The target was a bacterial protein containing a HicB-like antitoxin domain.

Target sequence: MKDRKVEKVLKYTVVFEPSEEGGYVASVPVLPGCLSQGETFEEATKMIKDAISGYLVVLKEKGEEIPKESGEVVISKVEVYGPSL

Starting nanobody, numbered sequentially along the chain: EVQLLESGGGEVQPGGSLRLSCAASGFTVSDDTMSWYRQAPGKQREWVSHIFPPGSTAYAESVKGRFTISRDNAKNTLYLQMSSLRAEDTAVYYCARIRRIYGRSPRVWGQGTLVTVKP

Backbone model:
């Protein structure tokens, strides 16, 4: 049996969007610039988890505060009248 | 005005090394995610590496352990150190700034620099 310290599980909202190059781009609203891509949703999910983990490790090493996600985050679509030609 | 200018491409033998540079102007490289992409003849442009604002990095599996992305904030310059080069690394290499805008990830691209690994 391998001994490991139990790490706290941190949760972050991830937004997945179709990429112009195909597949998905994933990003993390509360971690500025933290993003990844993958040809499939599953690959993009794996890659964004790795990106988040590395991102947080560097923040901790620099002594910076680890951003927490608020429970009040809402992502929504709204309609607006656009400019015409 | 945002500009990205790549340099350092050239011909190299298999197993060789090259360092690519990307001089940036109009923004601070440490404020945004900076990336390298490449496009081989007849193929789609593919992602190579990211460096994120705090300094953490990510790599495509095909280059992990052989390529290193870095930046020099004082020179506002992005780098890609390539080692153990192979024929399949032959491509035009592009640097990019990736900025997130509400469900969009617009990219600003340089003109590219050609890397040729001779057979």
């Amino acid at each position: 049996m391998k001994d490991r310290k139990v790490e706290k599980v941190l949760k972050y909202t991830v937004v997945f969007e179709p990429s112009e190059e195909g597949g998905y781009v994933a990003s993390v609203p509360v971690l500025p610039g933290c993003l990844s891509q993958g040809e499939t949703f599953e690959e993009a999910t794996k890659m964004i988890k790795d990106a988040i983990s590395g991102y947080l490790v560097v923040l901790k090493e620099k002594g910076e505060e680890i951003p927490k996600e608020s429970g009040e985050v809402v992502i929504s679509k709204v309609e607006v009248y656009g400019p015409s030609l | 005005e945002v500009q990205l200018l790549e340099s350092g491409g050239g011909e190299v033998q298999p197993g060789g090394s090259l360092r690519l540079s990307c001089a940036a102007s109009g923004f601070t490289v440490s404020d945004d995610t900076m990336s390298w992409y490449r496009q081989a003849p007849g193929k789609q442009r593919e992602w190579v590496s990211h460096i994120f604002p705090p300094g953490s990095t990510a790599y495509a599996e095909s280059v992990k352990g052989r390529f290193t992305i870095s930046r020099d904030n004082a020179k506002n310059t992005l780098y890609l150190q390539m080692s153990s080069l192979r024929a399949e690394d032959t491509a035009v290499y592009y640097c990019a700034r990736i900025r997130r805008i509400y469900g969009r990830s617009p990219r600003v691209w340089g003109q590219g620099t050609l890397v040729t690994v001779k057979p």

All structures and binding effects described here were computed, not measured.

The first variant carried p.Pro54Ala and was predicted to bind more weakly than the starting design, which remained the baseline. Pro54, in the binder's CDR2, had rested against target helix residues Tyr55, Val58 and Leu59, with its backbone hydrogen-bonded to target Lys62. The variant could not be placed reliably, but alanine probably covered less of this hydrophobic patch.

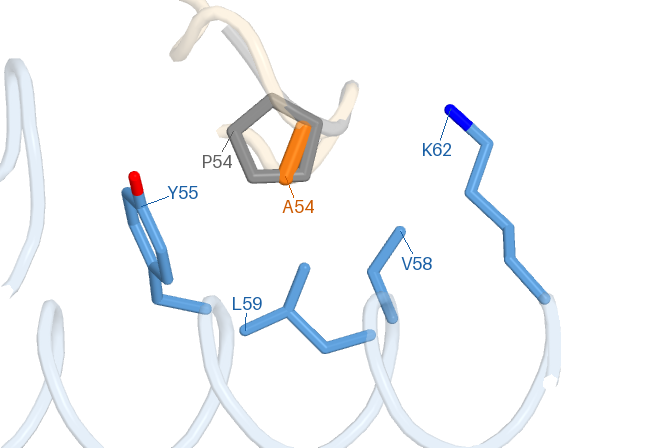
Binder p.Pro54Ala overlaid on the baseline pose, with the old side chain gray, the new one orange, and target Tyr55, Val58, Leu59 and Lys62 blue. These views use one predicted model apiece and draw its polar contacts as dashes; some don't hold up in repeat predictions, and the text doesn't count them.

After p.Phe52Ala in CDR2, the binder was expected to bind more loosely, and the baseline was kept. Phe52 had contacted target Cys34, Leu35, Ala51 and Tyr55, spanning a loop, a strand and a helix. No dependable model of the variant complex emerged, although removing the ring would plausibly leave this largely nonpolar site unfilled.

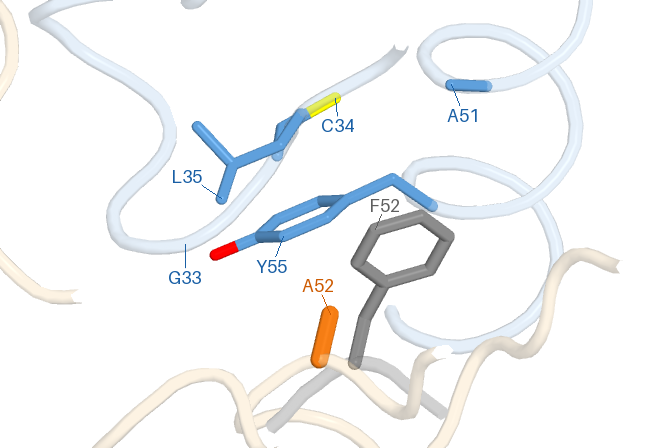
Binder p.Phe52Ala beside target Gly33, Cys34, Leu35, Ala51 and Tyr55.

In silico, p.Ser56His in CDR2 lowered affinity for the target and was not retained. Ser56 had lain against target Gly54 and Val58, whereas the histidine's contacts remained uncertain. A helical glycine lets a partner approach closely, so there may have been little room for a ring.

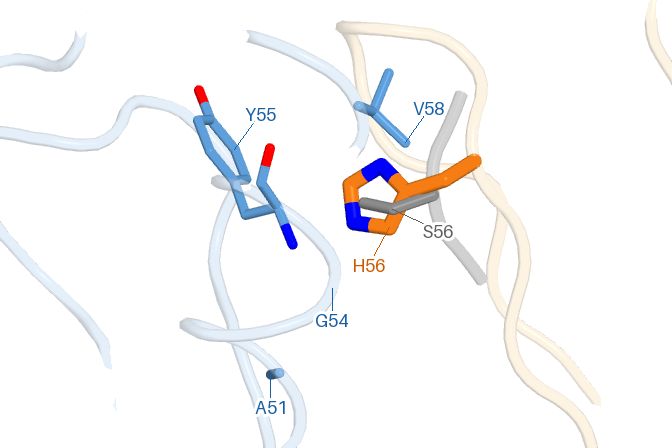
Binder p.Ser56His near target Ala51, Gly54, Tyr55 and Val58.

The p.Ser56Gln variant was predicted to be a worse binder than the baseline, so serine stayed. Its orientation on the target was unresolved. Glutamine is polar and uncharged like serine, which suggested that its extra length was the difficulty beside target Gly54 and Val58.

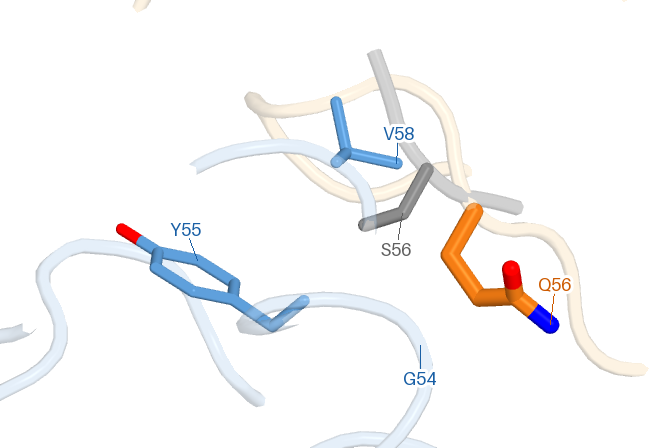
Binder p.Ser56Gln near target Gly54, Tyr55 and Val58.

Computed affinity following p.Thr33Val and p.Pro54Gly turned out lower, and neither was kept. Thr33, in the binder's CDR1, had touched target Leu35 and hydrogen-bonded to the backbone of target Gly33. Valine lacks threonine's hydroxyl, while glycine lacks the ring that binder Pro54 had presented to the target helix. Either loss could have mattered, and the variant gave no trustworthy structure.

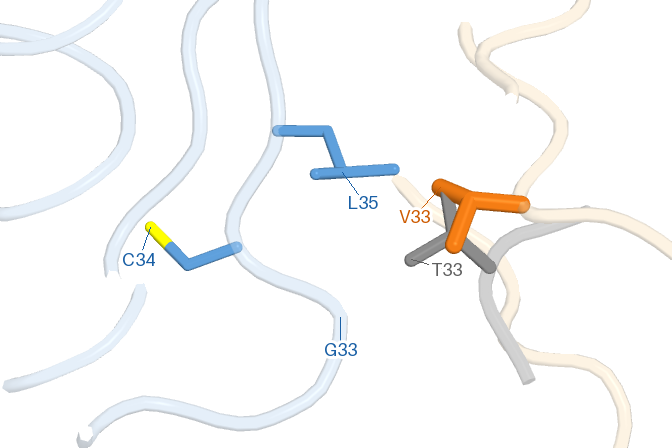
Binder p.Thr33Val beside target Gly33, Cys34 and Leu35.

A variant carrying p.Phe52Tyr was predicted to bind more strongly than the baseline and replaced it. The ring kept its contacts with target Cys34, Leu35, Ala51 and Tyr55, and the residue now also touched target Gly33 and hydrogen-bonded to the Leu35 backbone. The added hydroxyl probably explained the gain, supplying a polar anchor without sacrificing aromatic packing.

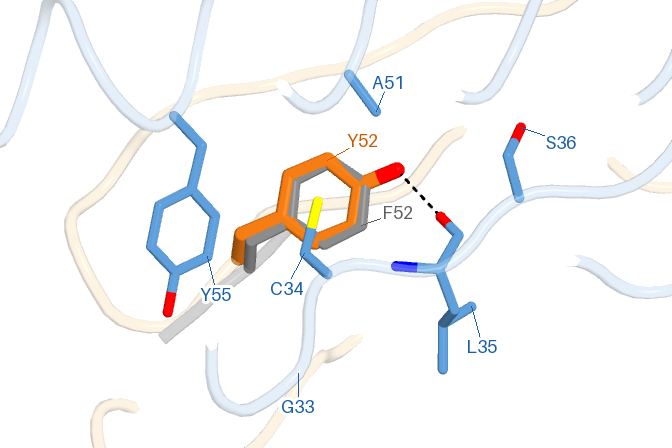
Binder p.Phe52Tyr among target Gly33, Cys34, Leu35, Ser36, Ala51 and Tyr55.

After p.Ser56Asn, the binder was expected to bind more loosely than the new Tyr52 baseline, which was retained. Serine's contacts with target Gly54 and Val58 gave way to an ill-defined complex. Asparagine is shorter than glutamine, so even a modest enlargement appeared unwelcome here.

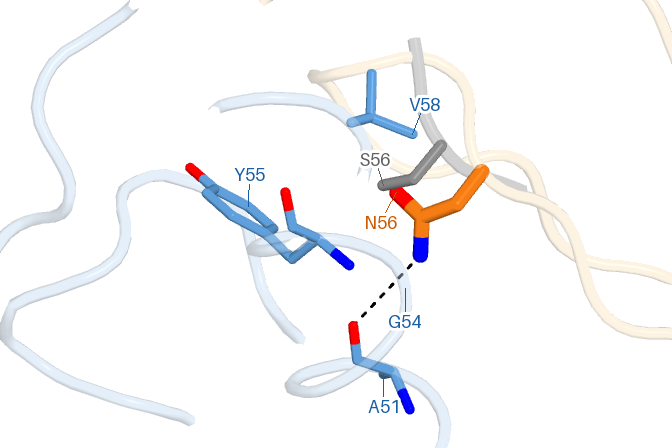
Binder p.Ser56Asn near target Ala51, Gly54, Tyr55 and Val58.

In silico, p.Tyr52Phe together with p.Pro54Gly lowered affinity sharply, and the pair was discarded. The first substitution removed the hydroxyl that could bond to the backbone of target Leu35. The second removed the ring facing target Tyr55, Val58 and Leu59 and probably loosened CDR2. No reliable binding arrangement was found, and the loss could not be apportioned between them.

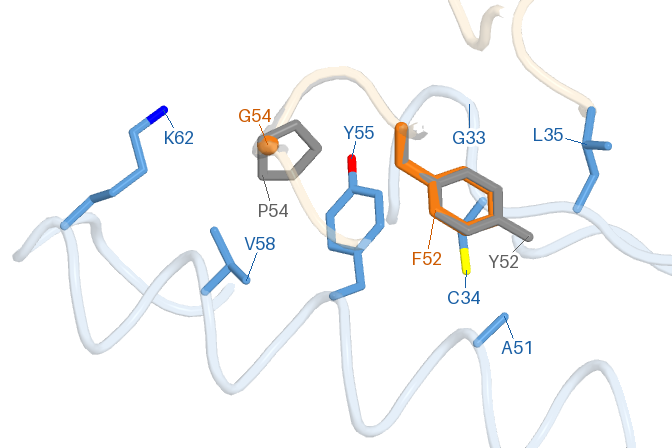
Binder p.Tyr52Phe and p.Pro54Gly overlaid on the baseline pose, near target Leu35, Tyr55, Val58 and Lys62.

The p.Ile98Leu variant was modelled as a worse binder than the baseline and was set aside. Ile98, in the binder's CDR3, had leaned on target Leu35, but the replacement's contacts could not be established. Because the two side chains are nonpolar isomers, the result suggested a sensitivity to shape, particularly the position of the branch.

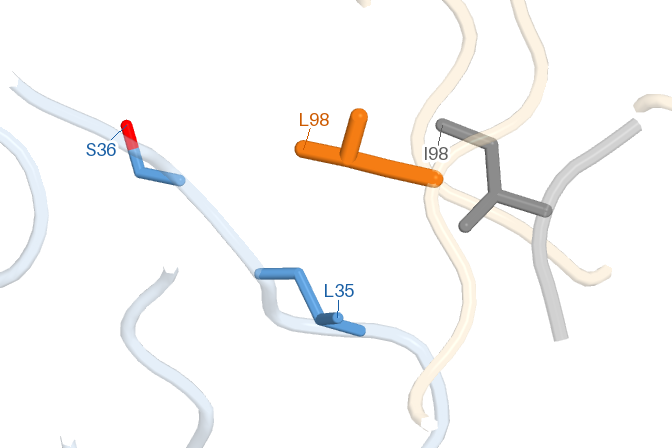
Binder p.Ile98Leu beside target Leu35 and Ser36.

Predicted affinity following p.Ser56His, this time in the Tyr52 background, turned out much lower, and the baseline stood. Again the variant had no well-defined position on the target. Tyrosine at binder position 52 apparently did not relieve the preference for a small residue against target Gly54 and Val58.

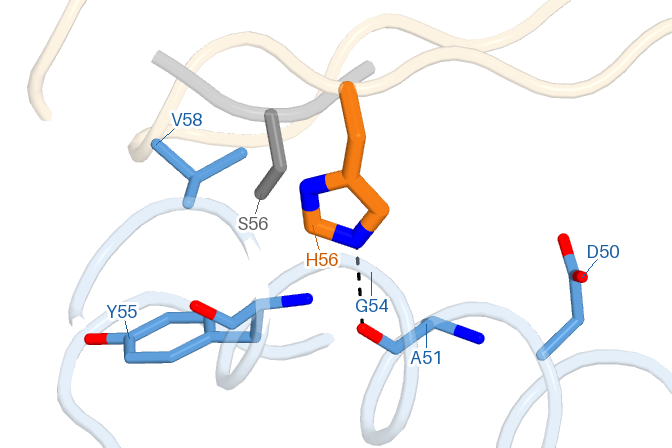
Binder p.Ser56His near target Asp50, Ala51, Gly54, Tyr55 and Val58.

For this binder, p.Gly103Ala in CDR3 was predicted to hinder binding and was not adopted. The Gly103 backbone had hydrogen-bonded to target Glu17, whereas alanine made no consistent contact and the binder shifted. New hydrogen bonds joined binder Thr33 to the target Leu35 backbone, binder Tyr37 to target Gln37, and the binder Ile101 backbone to target Glu17. However, binder Trp47 lost its contact with target Gln37, and binder His50 lost both its packing against target Leu35 and its hydrogen bond to Gln37. Glycine may have permitted a loop conformation that alanine disfavored.

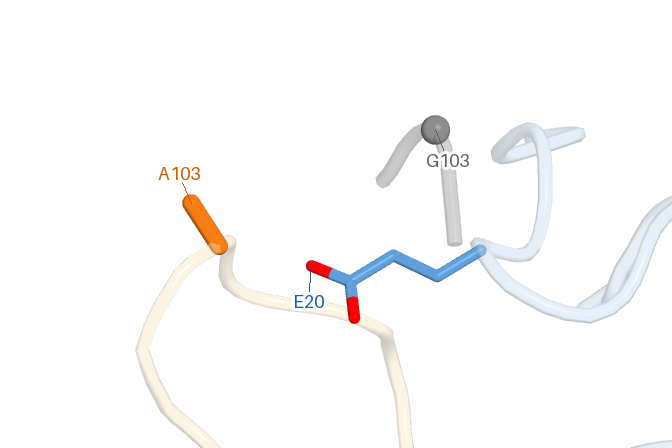
Binder p.Gly103Ala with target Glu20, the baseline binder overlaid on the variant's pose.

A variant carrying p.Tyr52Leu was predicted to bind far more weakly than the baseline, so tyrosine stayed. The complex was too uncertain for contacts to be assigned. Although hydrophobic, leucine offers neither a flat ring for the site between target Leu35 and Tyr55 nor a hydroxyl for the Leu35 backbone, which probably accounted for the loss.

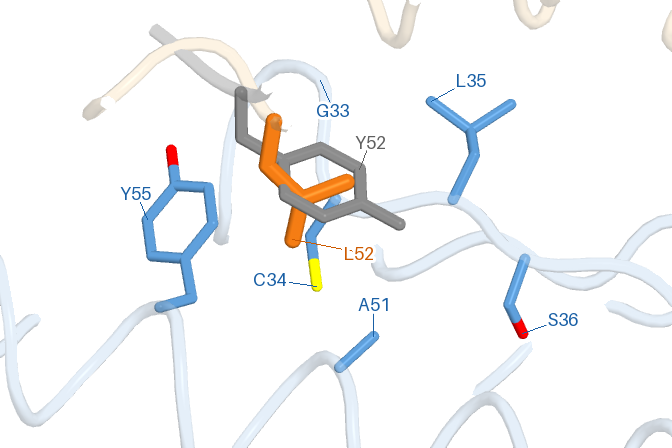
Binder p.Tyr52Leu among target Cys34, Leu35, Ala51 and Tyr55.

After p.Tyr52Ile, the binder was expected to bind much more loosely, leaving the baseline unchanged. This variant also lacked a credible placement. Isoleucine branches near the backbone and cannot reproduce tyrosine's reach or its hydrogen bond to target Leu35, supporting the inference that hydrophobicity alone was insufficient.

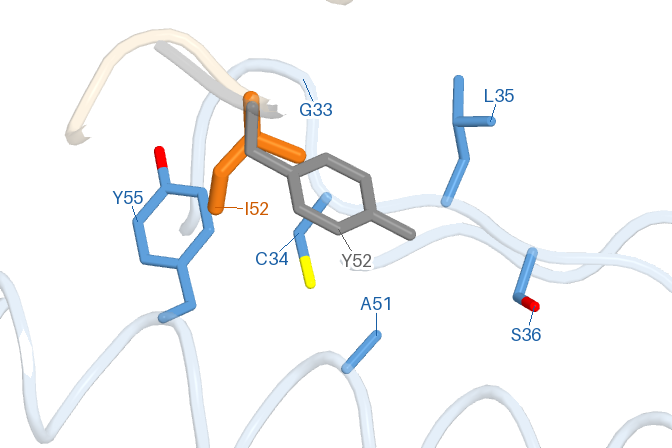
Binder p.Tyr52Ile overlaid on the baseline pose, among target Cys34, Leu35, Ala51 and Tyr55.

In silico, p.Pro53Ile together with p.Arg100Tyr raised affinity, and both entered the baseline. In CDR2, Pro53 had touched target Gly33, whereas Ile53 met the neighboring target Pro32. In CDR3, Arg100 had both packed against and hydrogen-bonded to target Ser27, and Tyr100 kept only the packing. Binder Arg107 also gained a salt bridge with target Glu21. Nonpolar contact with the target loop, an aromatic face on the strand and the charge pair could each have contributed, but neither substitution was tested alone.

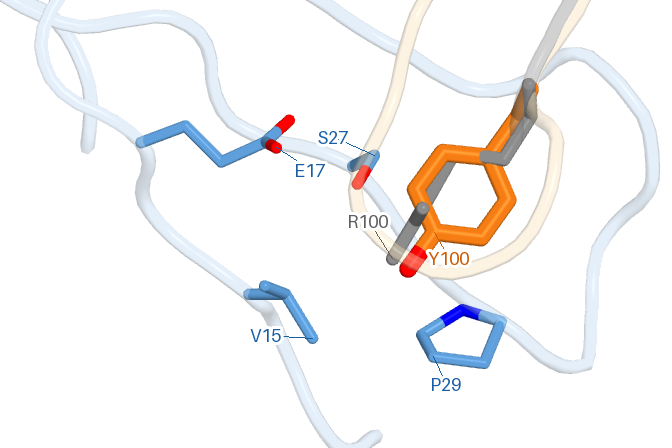
Binder p.Arg100Tyr near target Val15, Glu17, Ser27 and Pro29.

The variant combining p.Tyr52Phe and p.Pro54Ala was predicted to be a far worse binder than the updated baseline and was dropped. Its geometry on the target remained undetermined. It presumably gave up the hydrogen bond to target Leu35 along with some packing against target Tyr55, Val58 and Leu59, consistent with the earlier single substitutions at these positions.

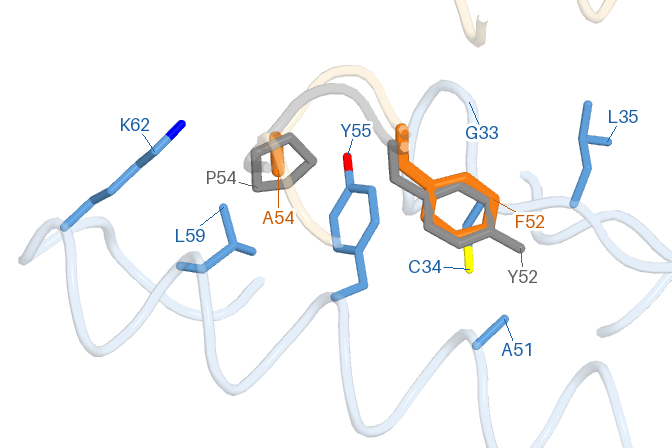
Binder p.Tyr52Phe and p.Pro54Ala near target Leu35, Tyr55, Leu59 and Lys62.

Computed affinity following p.His50Tyr and p.Arg104Asn turned out lower, and neither was carried forward. In CDR2, Tyr50 preserved histidine's contact with target Leu35 but not its hydrogen bond to target Gln37. In CDR3, residue 104 only grazed target Glu17 before and after. Binder Tyr100 and the Gly103 backbone gained hydrogen bonds to target Glu17, and binder Tyr102 reached target Val15, but binder Arg107 lost its salt bridge with target Glu21. The lost polar contacts may have outweighed the gains, although neither substitution could be singled out.

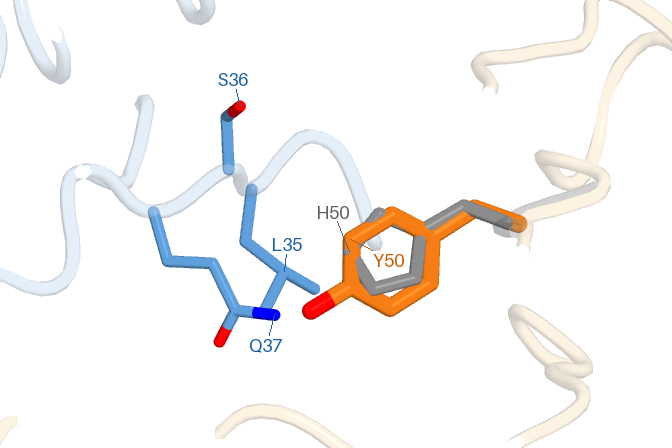
Binder p.His50Tyr beside target Leu35, Ser36 and Gln37.

For this binder, p.Pro54Leu was predicted to hinder binding severely, so proline was kept. Leucine might in principle suit target Tyr55, Val58 and Leu59, yet no convincing complex was obtained. Together with the alanine and glycine variants, this suggested that proline's compact, rigid ring both fitted the patch and oriented the backbone toward target Lys62.

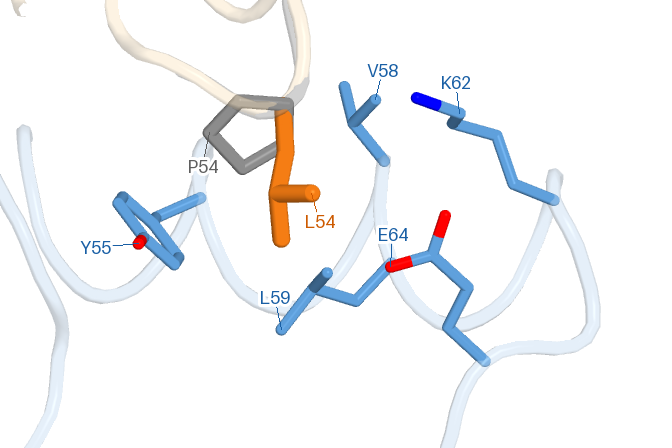
Binder p.Pro54Leu overlaid on the baseline pose, near target Tyr55, Val58, Leu59 and Lys62.

A variant carrying p.Tyr52Phe and p.Ser56Tyr was predicted to bind far more weakly than the baseline and was rejected. Phe52 retained the ring contacts but lost the hydrogen bond to the target Leu35 backbone. Tyr56 still met target Gly54 and Val58 and added a hydrogen bond to target Asp50. That bond apparently could not offset the missing hydroxyl at binder position 52, the extra bulk at 56, or both.

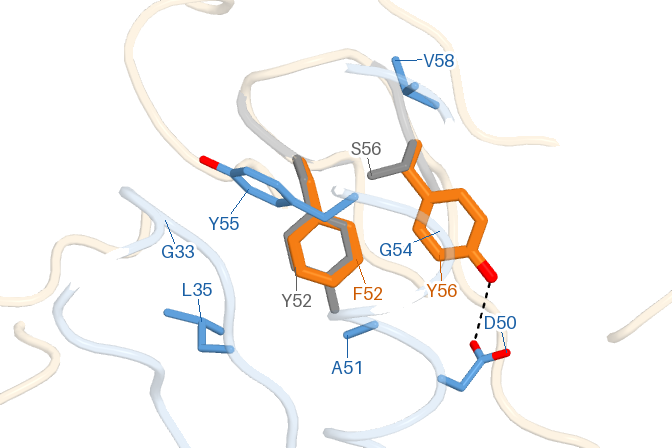
Binder p.Tyr52Phe and p.Ser56Tyr near target Leu35, Asp50, Gly54, Tyr55 and Val58.

After p.Ile98Met, the binder was expected to bind more tightly, and this variant became the baseline. Methionine contacted target Leu35 as isoleucine had, while binder Tyr102 gained a contact with target Val15. The flexible, unbranched chain may have let CDR3 settle more favorably than either isoleucine or leucine did, though the contacts at position 98 alone did not explain the gain.

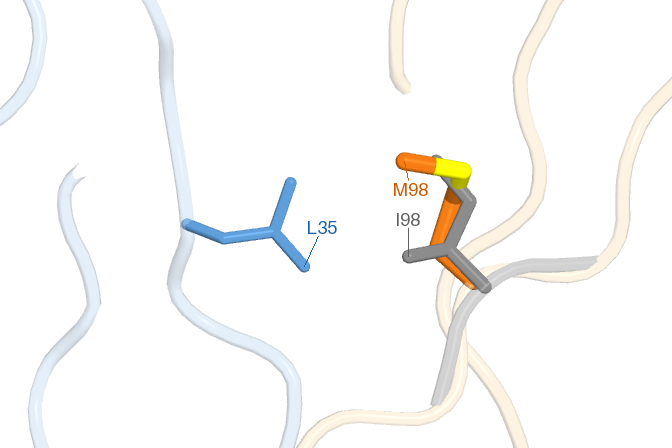
Binder p.Ile98Met beside target Leu35.

The best design overall combined p.Phe52Tyr, p.Pro53Ile, p.Ile98Met and p.Arg100Tyr. It was predicted to bind far better than the starting nanobody, and its interface was modelled with moderate confidence.

Final sequence: EVQLLESGGGEVQPGGSLRLSCAASGFTVSDDTMSWYRQAPGKQREWVSHIYIPGSTAYAESVKGRFTISRDNAKNTLYLQMSSLRAEDTAVYYCARMRYIYGRSPRVWGQGTLVTVKP

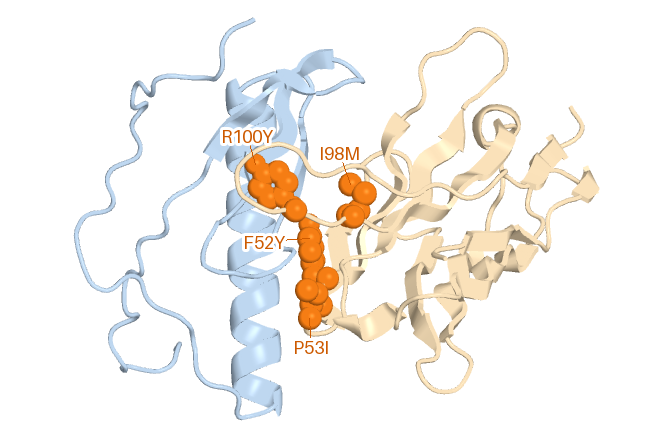
The final complex, with the target pale blue, the binder pale orange, and side chains that differ from the start shown as orange spheres.

The predictions favored a binder anchored by CDR2 between the target's Leu35 strand and the adjacent helix. They preferred tyrosine at position 52 for its ring and its hydrogen bond to the Leu35 backbone, proline at 54 against target Tyr55, Val58 and Leu59, and a small serine at 56 opposite target Gly54. Around this core, binder His50 hydrogen-bonded to target Gln37, binder Thr33 bonded to the target Gly33 backbone, and framework Trp47 covered target Gln37 and Met47.

In CDR3, the models favored flexible, nonpolar methionine at 98 against target Leu35, and glycine at 103. Binder Tyr100, which in the final model lay on target Ser27 and hydrogen-bonded to target Glu17, was supported only jointly with binder Ile53 against target Pro32. Binder Tyr102 met target Val15, while the target's acidic loop was matched by binder Arg107, paired with Glu20 and Glu21, and framework Gln44, bonded to the Glu21 backbone.

The predictions argued against aliphatic residues at binder position 52, replacement of Pro54, larger side chains at 56 and leucine at 98. Variants that lost the bond from binder His50 to target Gln37 were also predicted to bind more weakly, even when they gained hydrogen bonds elsewhere.